# Substitutions in an antibody Fv directed at Contactin-6

The surface covered by the binder, an antibody Fv, lay across several strands and loops of a fibronectin type-III domain of mouse Contactin-6. It mixed basic and hydrophobic side chains with exposed backbone. All structures and outcomes described here are computed predictions, and none was checked by experiment.

Target sequence: APGNINGGGGSRSELVITWEAIPEELQNGEGFGYIVMFRPVGTTAWMKERVALVESSKFIYRNESIMPLSPFEVKVGVYNNEGEGSLSTVTIVYSGED

Starting Fv, numbered sequentially along each chain: VH: EVQLQESGAELMKPGASVKISCKATGYTFTDYDMEWIKQRPGHSLEWIGEIDVEYGSAYYNEKVKGKVTFTADASSNTAYMQLSSLTSEDSAVYYCARSGAVFDYWGQGTTLTVSS VL: DIELTQSPATLSVTPGDSVSLSCRASQSIRTVLHWYQQKSHESPRLLIKYANILESGIPSRFSGSGSGTDFTLSINSVETEDFGVYFCQQGLRAPRTFGGGTKLDIK

Here is the predicted structure of the unmutated complex.
Amino acid sequence: APGNINGGGGSRSELVITWEAIPEELQNGEGFGYIVMFRPVGTTAWMKERVALVESSKFIYRNESIMPLSPFEVKVGVYNNEGEGSLSTVTIVYSGED
Amino acid sequence: EVQLQESGAELMKPGASVKISCKATGYTFTDYDMEWIKQRPGHSLEWIGEIDVEYGSAYYNEKVKGKVTFTADASSNTAYMQLSSLTSEDSAVYYCARSGAVFDYWGQGTTLTVSS
Amino acid sequence: DIELTQSPATLSVTPGDSVSLSCRASQSIRTVLHWYQQKSHESPRLLIKYANILESGIPSRFSGSGSGTDFTLSINSVETEDFGVYFCQQGLRAPRTFGGGTKLDIK
């Protein structure tokens, strides 16, 4: 699972998530990419997005209903054409300020 | 009412293995991660790691590398922690706790005593 | 790893006193700092989450404050059931870490 999950920056309507990319020599299988799971603190439903390798190591979620400096639970995992790999532990990432 | 019921106290010899269970009731088991915490007498709480009980992904504190294995059985709403190659340093109370961003519900604790 | 340092190690007080317990983080944890109470022979109980949010069912004499690296748990007019050990815990990132605890003793 990817490490060094971070975030911050962006506008008040954005959640910016970054992670440490998996070294190319450890990327297994065709169609390698990342899975980003996130949810507002206090909710139970996960939002789940796939990030293709070409877009690697950064994900931006934009939604006008996001409150500024709001905490989100974030997990990052990997996938390839064979399926989904393991997920990271939870990191708290805050949405942007205006 | 959310409850986490742990298995009973264990008295073990050095070198053995033990498996501690944590049965969850009162909520949707797969909505929350399960955490494991160790407390030796006279010491603070020490985070052992967590498991995503829906996907089976486990994360371990580096300090317990090779010592601990987490599993979960969604059909029985039960999480498990196995400790191997026990030593006297493993003697402690072990807690499971539910995580929805913070440890809001805790098991009653399982006392493990390892003595020769 | 994010270290949490709690002070003082022990507070001896009389019921009715007001007290403050300190928790300091080795780096900023924003507001992701939680407080737990542990009474003798019991498991920990969540008191305060995200620095200042009181958990449901916890008496209003408990409150929390702080952000960044410096955090405080306050108990207004300590009652006899409040004696025990208080731990802070950071949840910002793994590994999750706890402070060493502050023991609140009866004088």
């Amino acid at each position: 699972a990817p490490g060094n999950i971070n975030g911050g920056g962006g506008s008040r309507s954005e959640l910016v998530i970054t992670w440490e990319a998996i070294p190319e020599e450890l990327q297994n299988g065709e169609g390698f990419g990342y899975i980003v799971m996130f949810r507002p603190v206090g909710t139970t439903a996960w939002m789940k997005e796939r990030v293709a390798l070409v877009e690697s190591s950064k994900f931006i979620y934009r939604n006008e209903s996001i409150m500024p400096l709001s905490p989100f639970e974030v997990k990052v995992g990997v996938y390839n054409n064979e399926g989904e790999g393991s997920l990271s532990t939870v990191t708290i990432v805050y949405s942007g300020e205006d | 009412e959310v409850q986490l019921q742990e298995s009973g106290a264990e008295l073990m010899k050095p070198g053995a293995s033990v498996k501690i269970s944590c049965k969850a009731t009162g909520y949707t088991f797969t909505d929350y991660d399960m955490e494991w915490i160790k407390q030796r007498p006279g010491h603070s709480l020490e985070w052992i790691g967590e498991i995503d009980v829906e996907y089976g992904s486990a994360y371990y504190n580096e300090k317990v590398k090779g010592k601990v294995t987490f599993t979960a059985d969604a059909s029985s709403n039960t999480a498990y922690m196995q400790l191997s190659s026990l030593t006297s340093e493993d003697s402690a109370v072990y807690y499971c706790a539910r995580s929805g961003a913070v440890f809001d519900y805790w098991g009653q604790g399982t006392t493990l005593t390892v003595s020769s | 790893d994010i270290e949490l340092t709690q002070s003082p190690a022990t507070l001896s007080v009389t019921p009715g006193d007001s007290v403050s317990l300190s928790c300091r983080a080795s780096q900023s944890i924003r507001t992701v700092l939680h407080w737990y109470q542990q009474k003798s022979h019991e498991s920990p109980r969540l008191l305060i989450k995200y620095a200042n949010i009181l958990e449901s069912g916890i008496p209003s004499r408990f409150s929390g404050s702080g952000s960044g690296t410096d955090f405080t748990l306050s108990i207004n007019s300590v009652e006899t059931e409040d004696f025990g050990v208080y731990f802070c815990q950071q949840g910002l990132r793994a590994p999750r870490t706890f402070g060493g605890g502050t023991k609140l003793d009866i004088k």

At the outset, heavy-chain D33 and D52 formed salt bridges with target K75, while CDR-H2 lay along target L87 to V90. The light chain met target I92 and Y94 and reached toward the domain's N-terminus. Each mutant was built on the best design so far, termed the current lead, and compared with it.

## Light-chain R to M at position 30

Changing R to M at light-chain position 30, in CDR-L1, seemed not to matter for predicted binding. Arginine and methionine both rested against target Y94, suggesting that this contact needed a long aliphatic segment more than a charge. The starting design remained the lead.

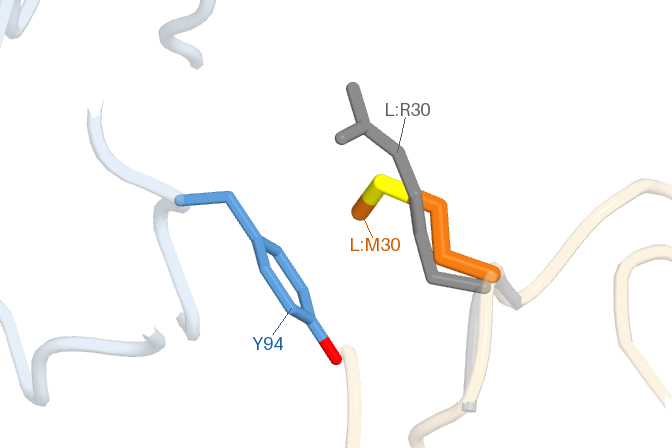
Light-chain R to M at position 30 beside target Y94, with the old side chain gray, the new one orange and target residues blue. The close-ups each come from a single predicted structure, whose polar contacts are dashed; the discussion ignores those that don't recur across predictions.

## Heavy-chain E to G at position 54

In the modelled complex, the mutant with E to G at heavy-chain position 54 bound more favorably than the current lead. Neither residue made a stable target contact. However, neighboring Y55 in CDR-H2 gained packing against target M37 and hydrogen bonds to target K48 and E84. Glycine tolerates unusual backbone angles and may have let the loop seat that tyrosine better. G54 was carried forward.

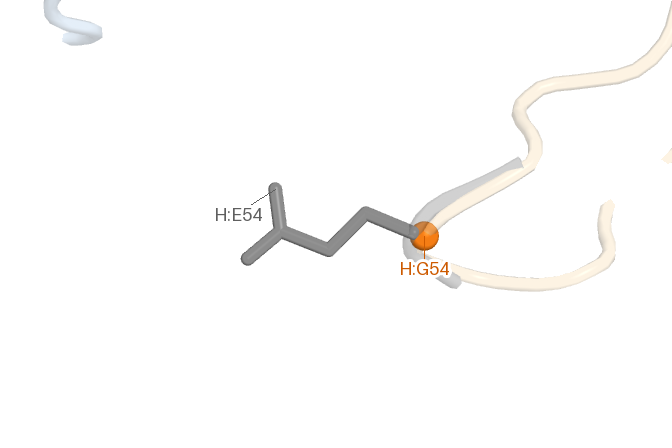
Heavy-chain E to G at position 54, with no target residue near enough to be drawn.

## Heavy-chain S to E at position 57 and light-chain G to R at position 91

Pairing S to E at heavy-chain position 57 with G to R at light-chain position 91 appeared to hurt predicted binding severely. S57, in CDR-H2, had hydrogen-bonded to the backbone of target L87, and G91, in CDR-L3, had grazed target I92. The mutant could not be placed reliably on the target. Either larger, charged residue might have been difficult to accommodate, and both were discarded.

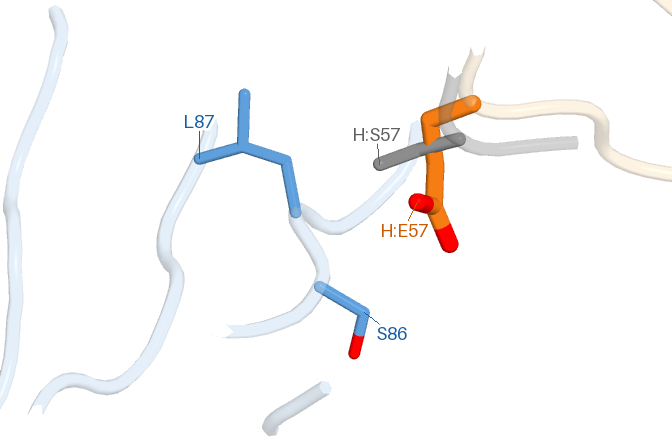
Heavy-chain S to E at position 57, with target S86 and L87.

## Heavy-chain Y to H at position 59

Substituting Y to H at heavy-chain position 59 seemed to help predicted binding. This CDR-H2 tyrosine had packed against target T89. Histidine kept that contact, added packing against target S88 and hydrogen-bonded to the backbone of target L87. Its smaller ring, with nitrogens available for hydrogen bonding, probably suited this exposed backbone better. H59 joined the lead.

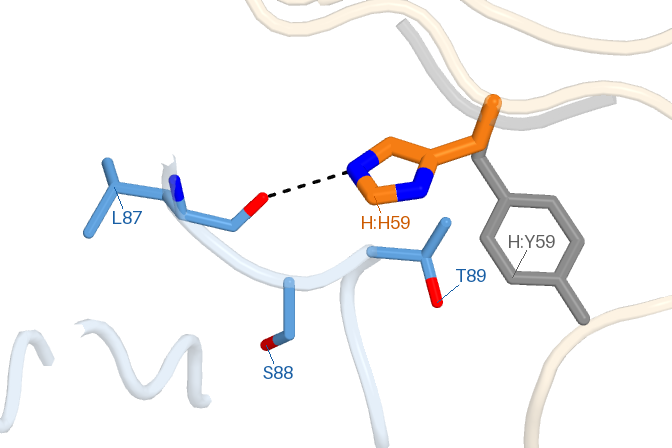
Heavy-chain Y to H at position 59, with target L87, S88 and T89.

## Light-chain R to K at position 30 and A to Q at position 94

The mutant combining light-chain R to K at position 30 and A to Q at position 94 was computed to bind far less favorably than the current lead. Lysine preserved the packing against target Y94. In CDR-L3, glutamine kept alanine's contact with target T89 and added a hydrogen bond to it, while heavy-chain H59 gained one to that residue's backbone.

However, heavy-chain E50 lost its packing against target T89, and light-chain L92 lost its backbone hydrogen bond with target I92. The larger glutamine may have displaced CDR-L3, although the pair could not establish this. Neither substitution was kept.

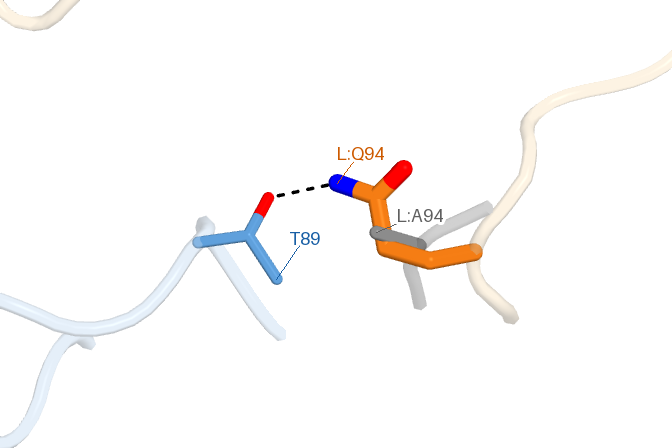
Light-chain A to Q at position 94, with target T89.

## Heavy-chain E to D at position 50 and S to T at position 57

Together, heavy-chain E to D at position 50 and S to T at position 57 appeared detrimental to predicted binding. The shorter aspartate exchanged packing against target T89 for a hydrogen bond. Threonine retained serine's contact with target S86 but lost the hydrogen bond to the target L87 backbone.

Heavy-chain H59 and light-chain R96 also gained hydrogen bonds to target T89, whereas light-chain A94 stopped packing against it. Polar contacts may have been a poor replacement for close packing there, but the effect could not be assigned to either substitution. The lead was unchanged.

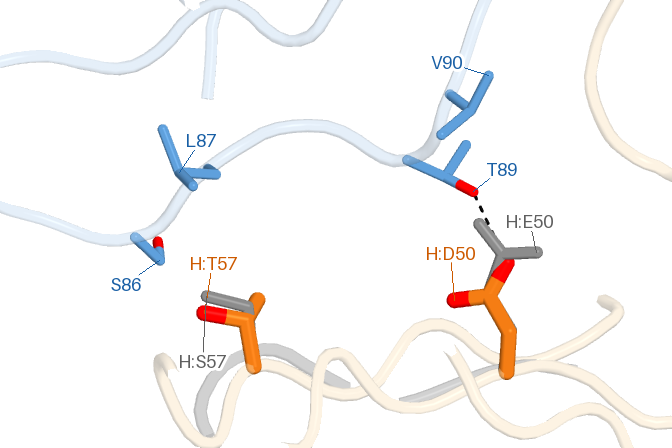
Heavy-chain E to D at position 50 and S to T at position 57, with target S86, L87, T89 and V90.

## Light-chain L to H at position 92

Changing L to H at light-chain position 92 seemed to weaken predicted binding. This CDR-L3 leucine had packed against target I92 and shared a backbone hydrogen bond with it. Histidine only brushed target T91 and I92, and the bond disappeared. Light-chain R93 gained hydrogen bonds to target N6 and the I5 backbone, apparently without compensating. Leucine was retained, its nonpolar side chain probably helping to hold the backbones together.

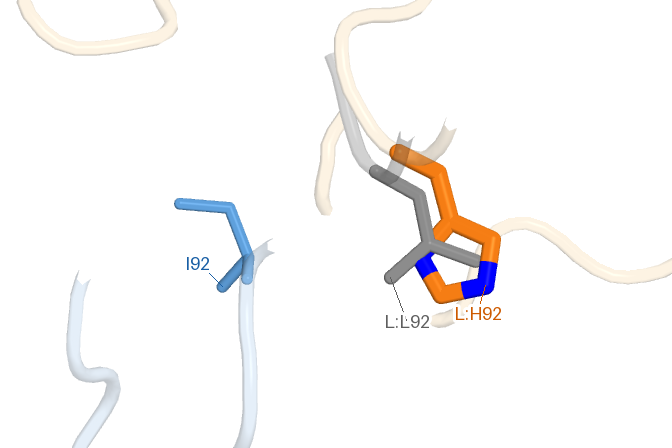
Light-chain L to H at position 92, with target I92.

## Light-chain R to K at position 93

With R to K at light-chain position 93, the modelled Fv bound about as favorably as the current lead. Both residues made only glancing contact with target V90 and T91. Exchanging one flexible, basic side chain for another presumably disturbed little at this CDR-L3 site, and arginine stayed.

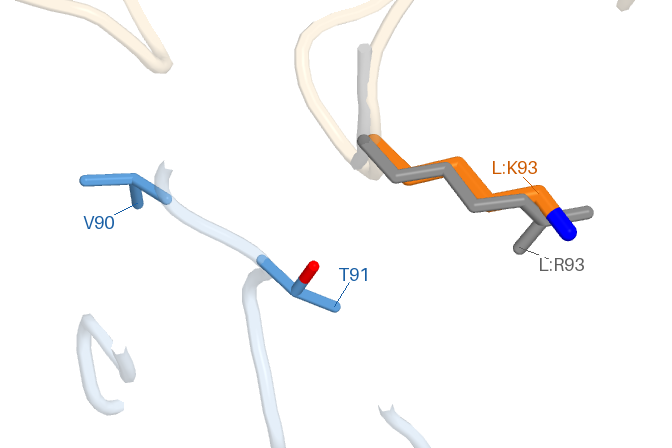
Light-chain R to K at position 93, with target V90 and T91.

## Heavy-chain S to I at position 57 and light-chain T to L at position 31

Combining S to I at heavy-chain position 57 with T to L at light-chain position 31 appeared to benefit predicted binding. Serine had packed against target S86 and hydrogen-bonded to the target L87 backbone, whereas isoleucine lay only loosely against target G85 and L87. In CDR-L1, leucine replaced threonine's hydrogen bond to target Y94 with marginal contact. Heavy-chain Y55 also lost its hydrogen bond to target E84.

These contacts did not explain the gain, and neither substitution could be credited alone. Both were carried forward.

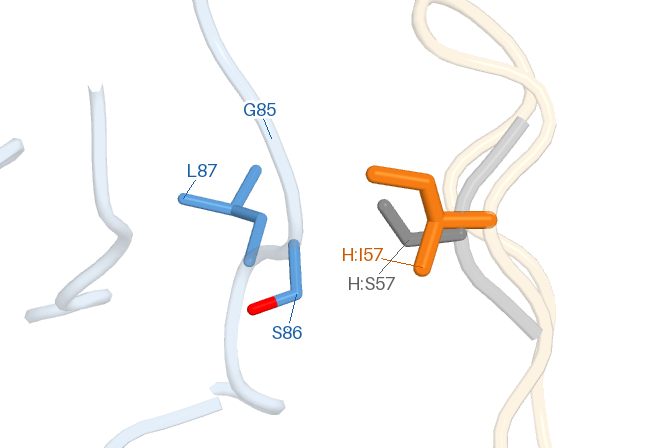
Heavy-chain S to I at position 57, with target G85, S86 and L87.

## Heavy-chain D to Q at position 31

Substituting D to Q at heavy-chain position 31 seemed to make little difference to predicted binding. Both residues packed against target T44 and hydrogen-bonded to target R39 through their own backbone. This CDR-H1 contact therefore appeared not to require a negative charge, despite the nearby arginine. Aspartate was kept.

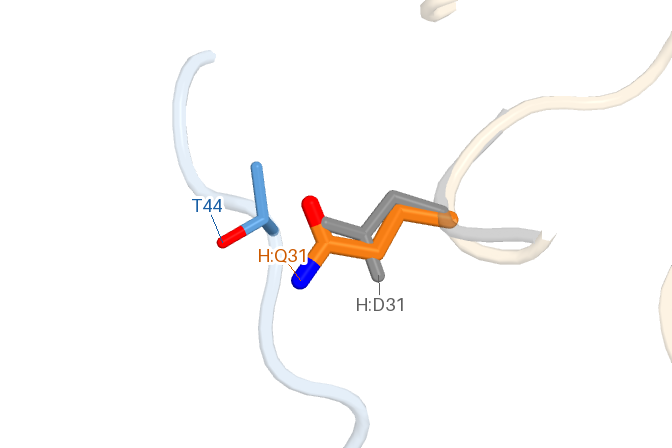
Heavy-chain D to Q at position 31, with target T44.

## Heavy-chain E to Y at position 50

The mutant with E to Y at heavy-chain position 50 was computed to bind far less favorably than the current lead. Glutamate had packed against target T89, but tyrosine yielded no dependable binding arrangement. A rigid ring may have been too bulky where both chains converged on that threonine. E50 remained.

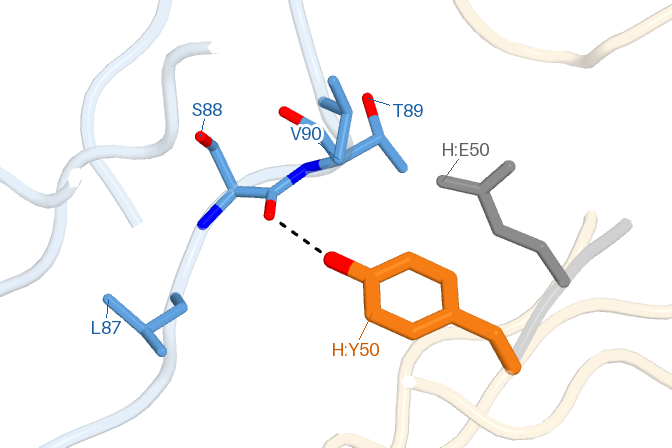
Heavy-chain E to Y at position 50, with target L87, S88, T89 and V90.

## Heavy-chain Y to W at position 55

Changing Y to W at heavy-chain position 55 appeared neutral for predicted binding. Tryptophan preserved the packing against target M37 and L87 and extended it to target E84, but lost the hydrogen bond to target K48. Heavy-chain I57 gained contact with target S86. Broader packing may have offset the lost bond, and the lead kept tyrosine.

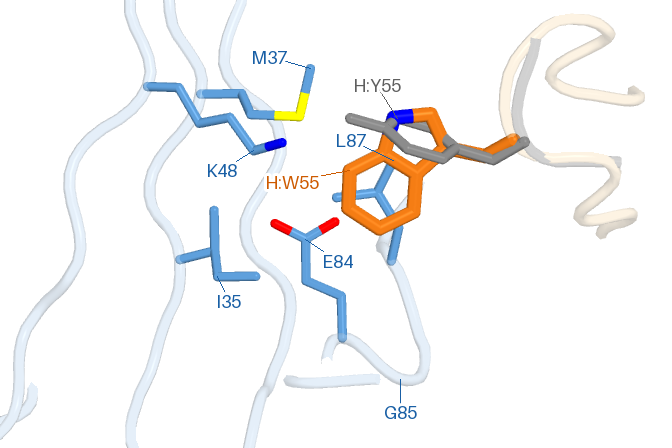
Heavy-chain Y to W at position 55, with target residues including M37, K48, E84 and L87.

## Light-chain R to K at position 30

On its own, R to K at light-chain position 30 seemed not to affect predicted binding appreciably. Lysine lay against target Y94, as arginine and methionine had. This pointed to A to Q at light-chain position 94 as the likelier cause of the earlier paired loss, although the lead had since changed. R30 stayed.

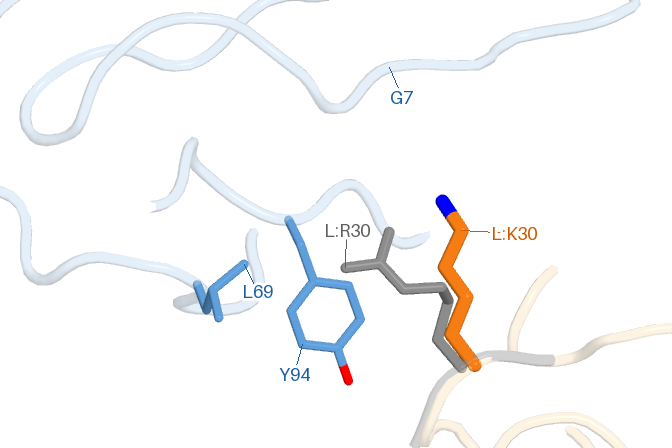
Light-chain R to K at position 30, with target G7, L69 and Y94.

## Light-chain G to E at position 91

Modelling indicated that the mutant with G to E at light-chain position 91 bound far less favorably than the current lead. Glycine had only skimmed target I92, yet glutamate left no credible placement of the Fv. The earlier mutant containing arginine here had behaved similarly, suggesting limited room or a backbone shape requiring glycine. G91 was retained.

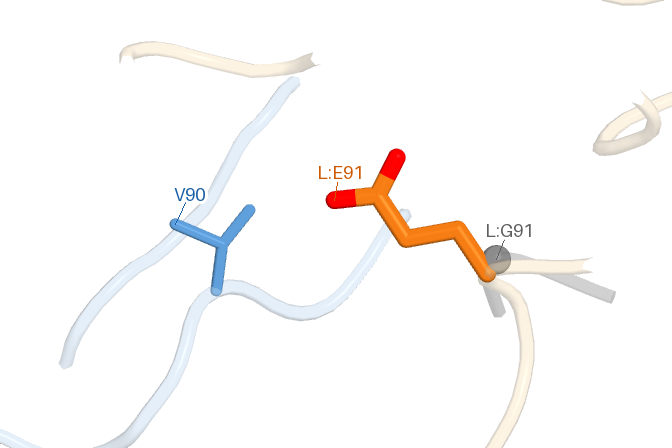
Light-chain G to E at position 91, with target V90.

## Light-chain R to H at position 96

Substituting R to H at light-chain position 96 appeared to hurt predicted binding. This CDR-L3 arginine had hydrogen-bonded to the backbone of target V90, whereas histidine made no lasting target contact, probably because it was too short. New packing between heavy-chain A101 and target E73 apparently did not compensate, and arginine was kept.

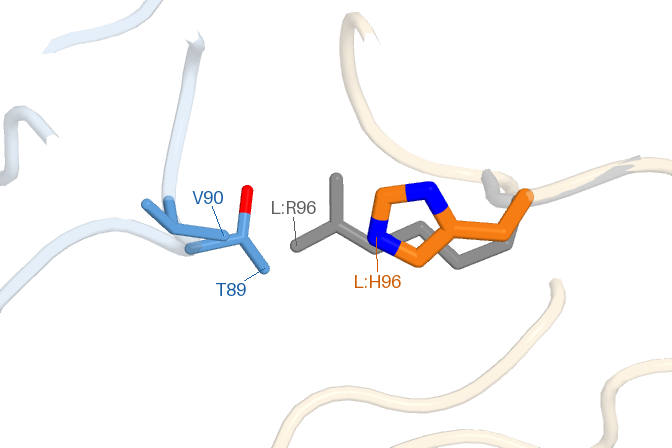
Light-chain R to H at position 96, with target T89 and V90.

## The final design

The best design carried heavy-chain E to G at position 54, S to I at position 57 and Y to H at position 59, together with light-chain T to L at position 31. It was predicted to bind far more favorably than the starting Fv, with a confidently modelled interface.

Final sequence: VH: EVQLQESGAELMKPGASVKISCKATGYTFTDYDMEWIKQRPGHSLEWIGEIDVGYGIAHYNEKVKGKVTFTADASSNTAYMQLSSLTSEDSAVYYCARSGAVFDYWGQGTTLTVSS VL: DIELTQSPATLSVTPGDSVSLSCRASQSIRLVLHWYQQKSHESPRLLIKYANILESGIPSRFSGSGSGTDFTLSINSVETEDFGVYFCQQGLRAPRTFGGGTKLDIK

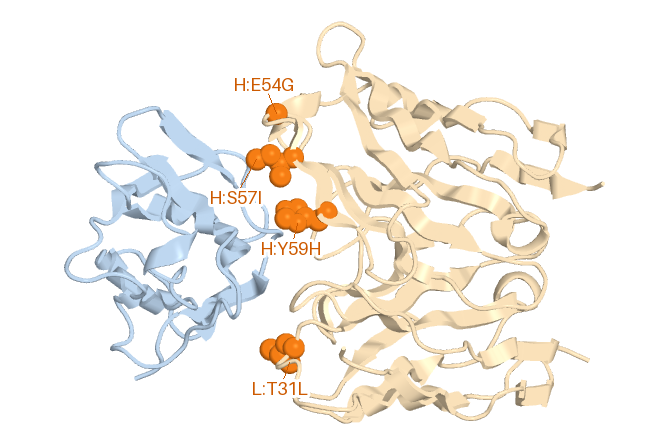
The whole final complex, with the target pale blue, the binder pale orange and side chains differing from the start as orange spheres.

## What the target required of a binder

The predictions favored a close fit along target L87 to I92. In the heavy chain, this meant histidine at position 59 against the target backbone, glutamate at position 50 against target T89, and an aromatic residue at position 55 over target M37 and L87, preceded by glycine. In the light chain, it meant glycine at position 91, leucine at position 92 against target I92, probably a small residue at position 94, and arginine at position 96 to reach the target V90 backbone.

Heavy-chain I57 and light-chain L31 were favored as a pair. Heavy-chain D33 and D52 also paired with target K75 in the final design, although neither was varied. Heavy-chain position 31 and light-chain positions 30 and 93 tolerated the replacements tried.

The predictions argued against added bulk around target T89, large charged residues at light-chain position 91, and substitutions that broke the CDR-L3 hydrogen bonds to the target V90 and I92 backbone. New hydrogen bonds elsewhere did not make up for that loss of fit.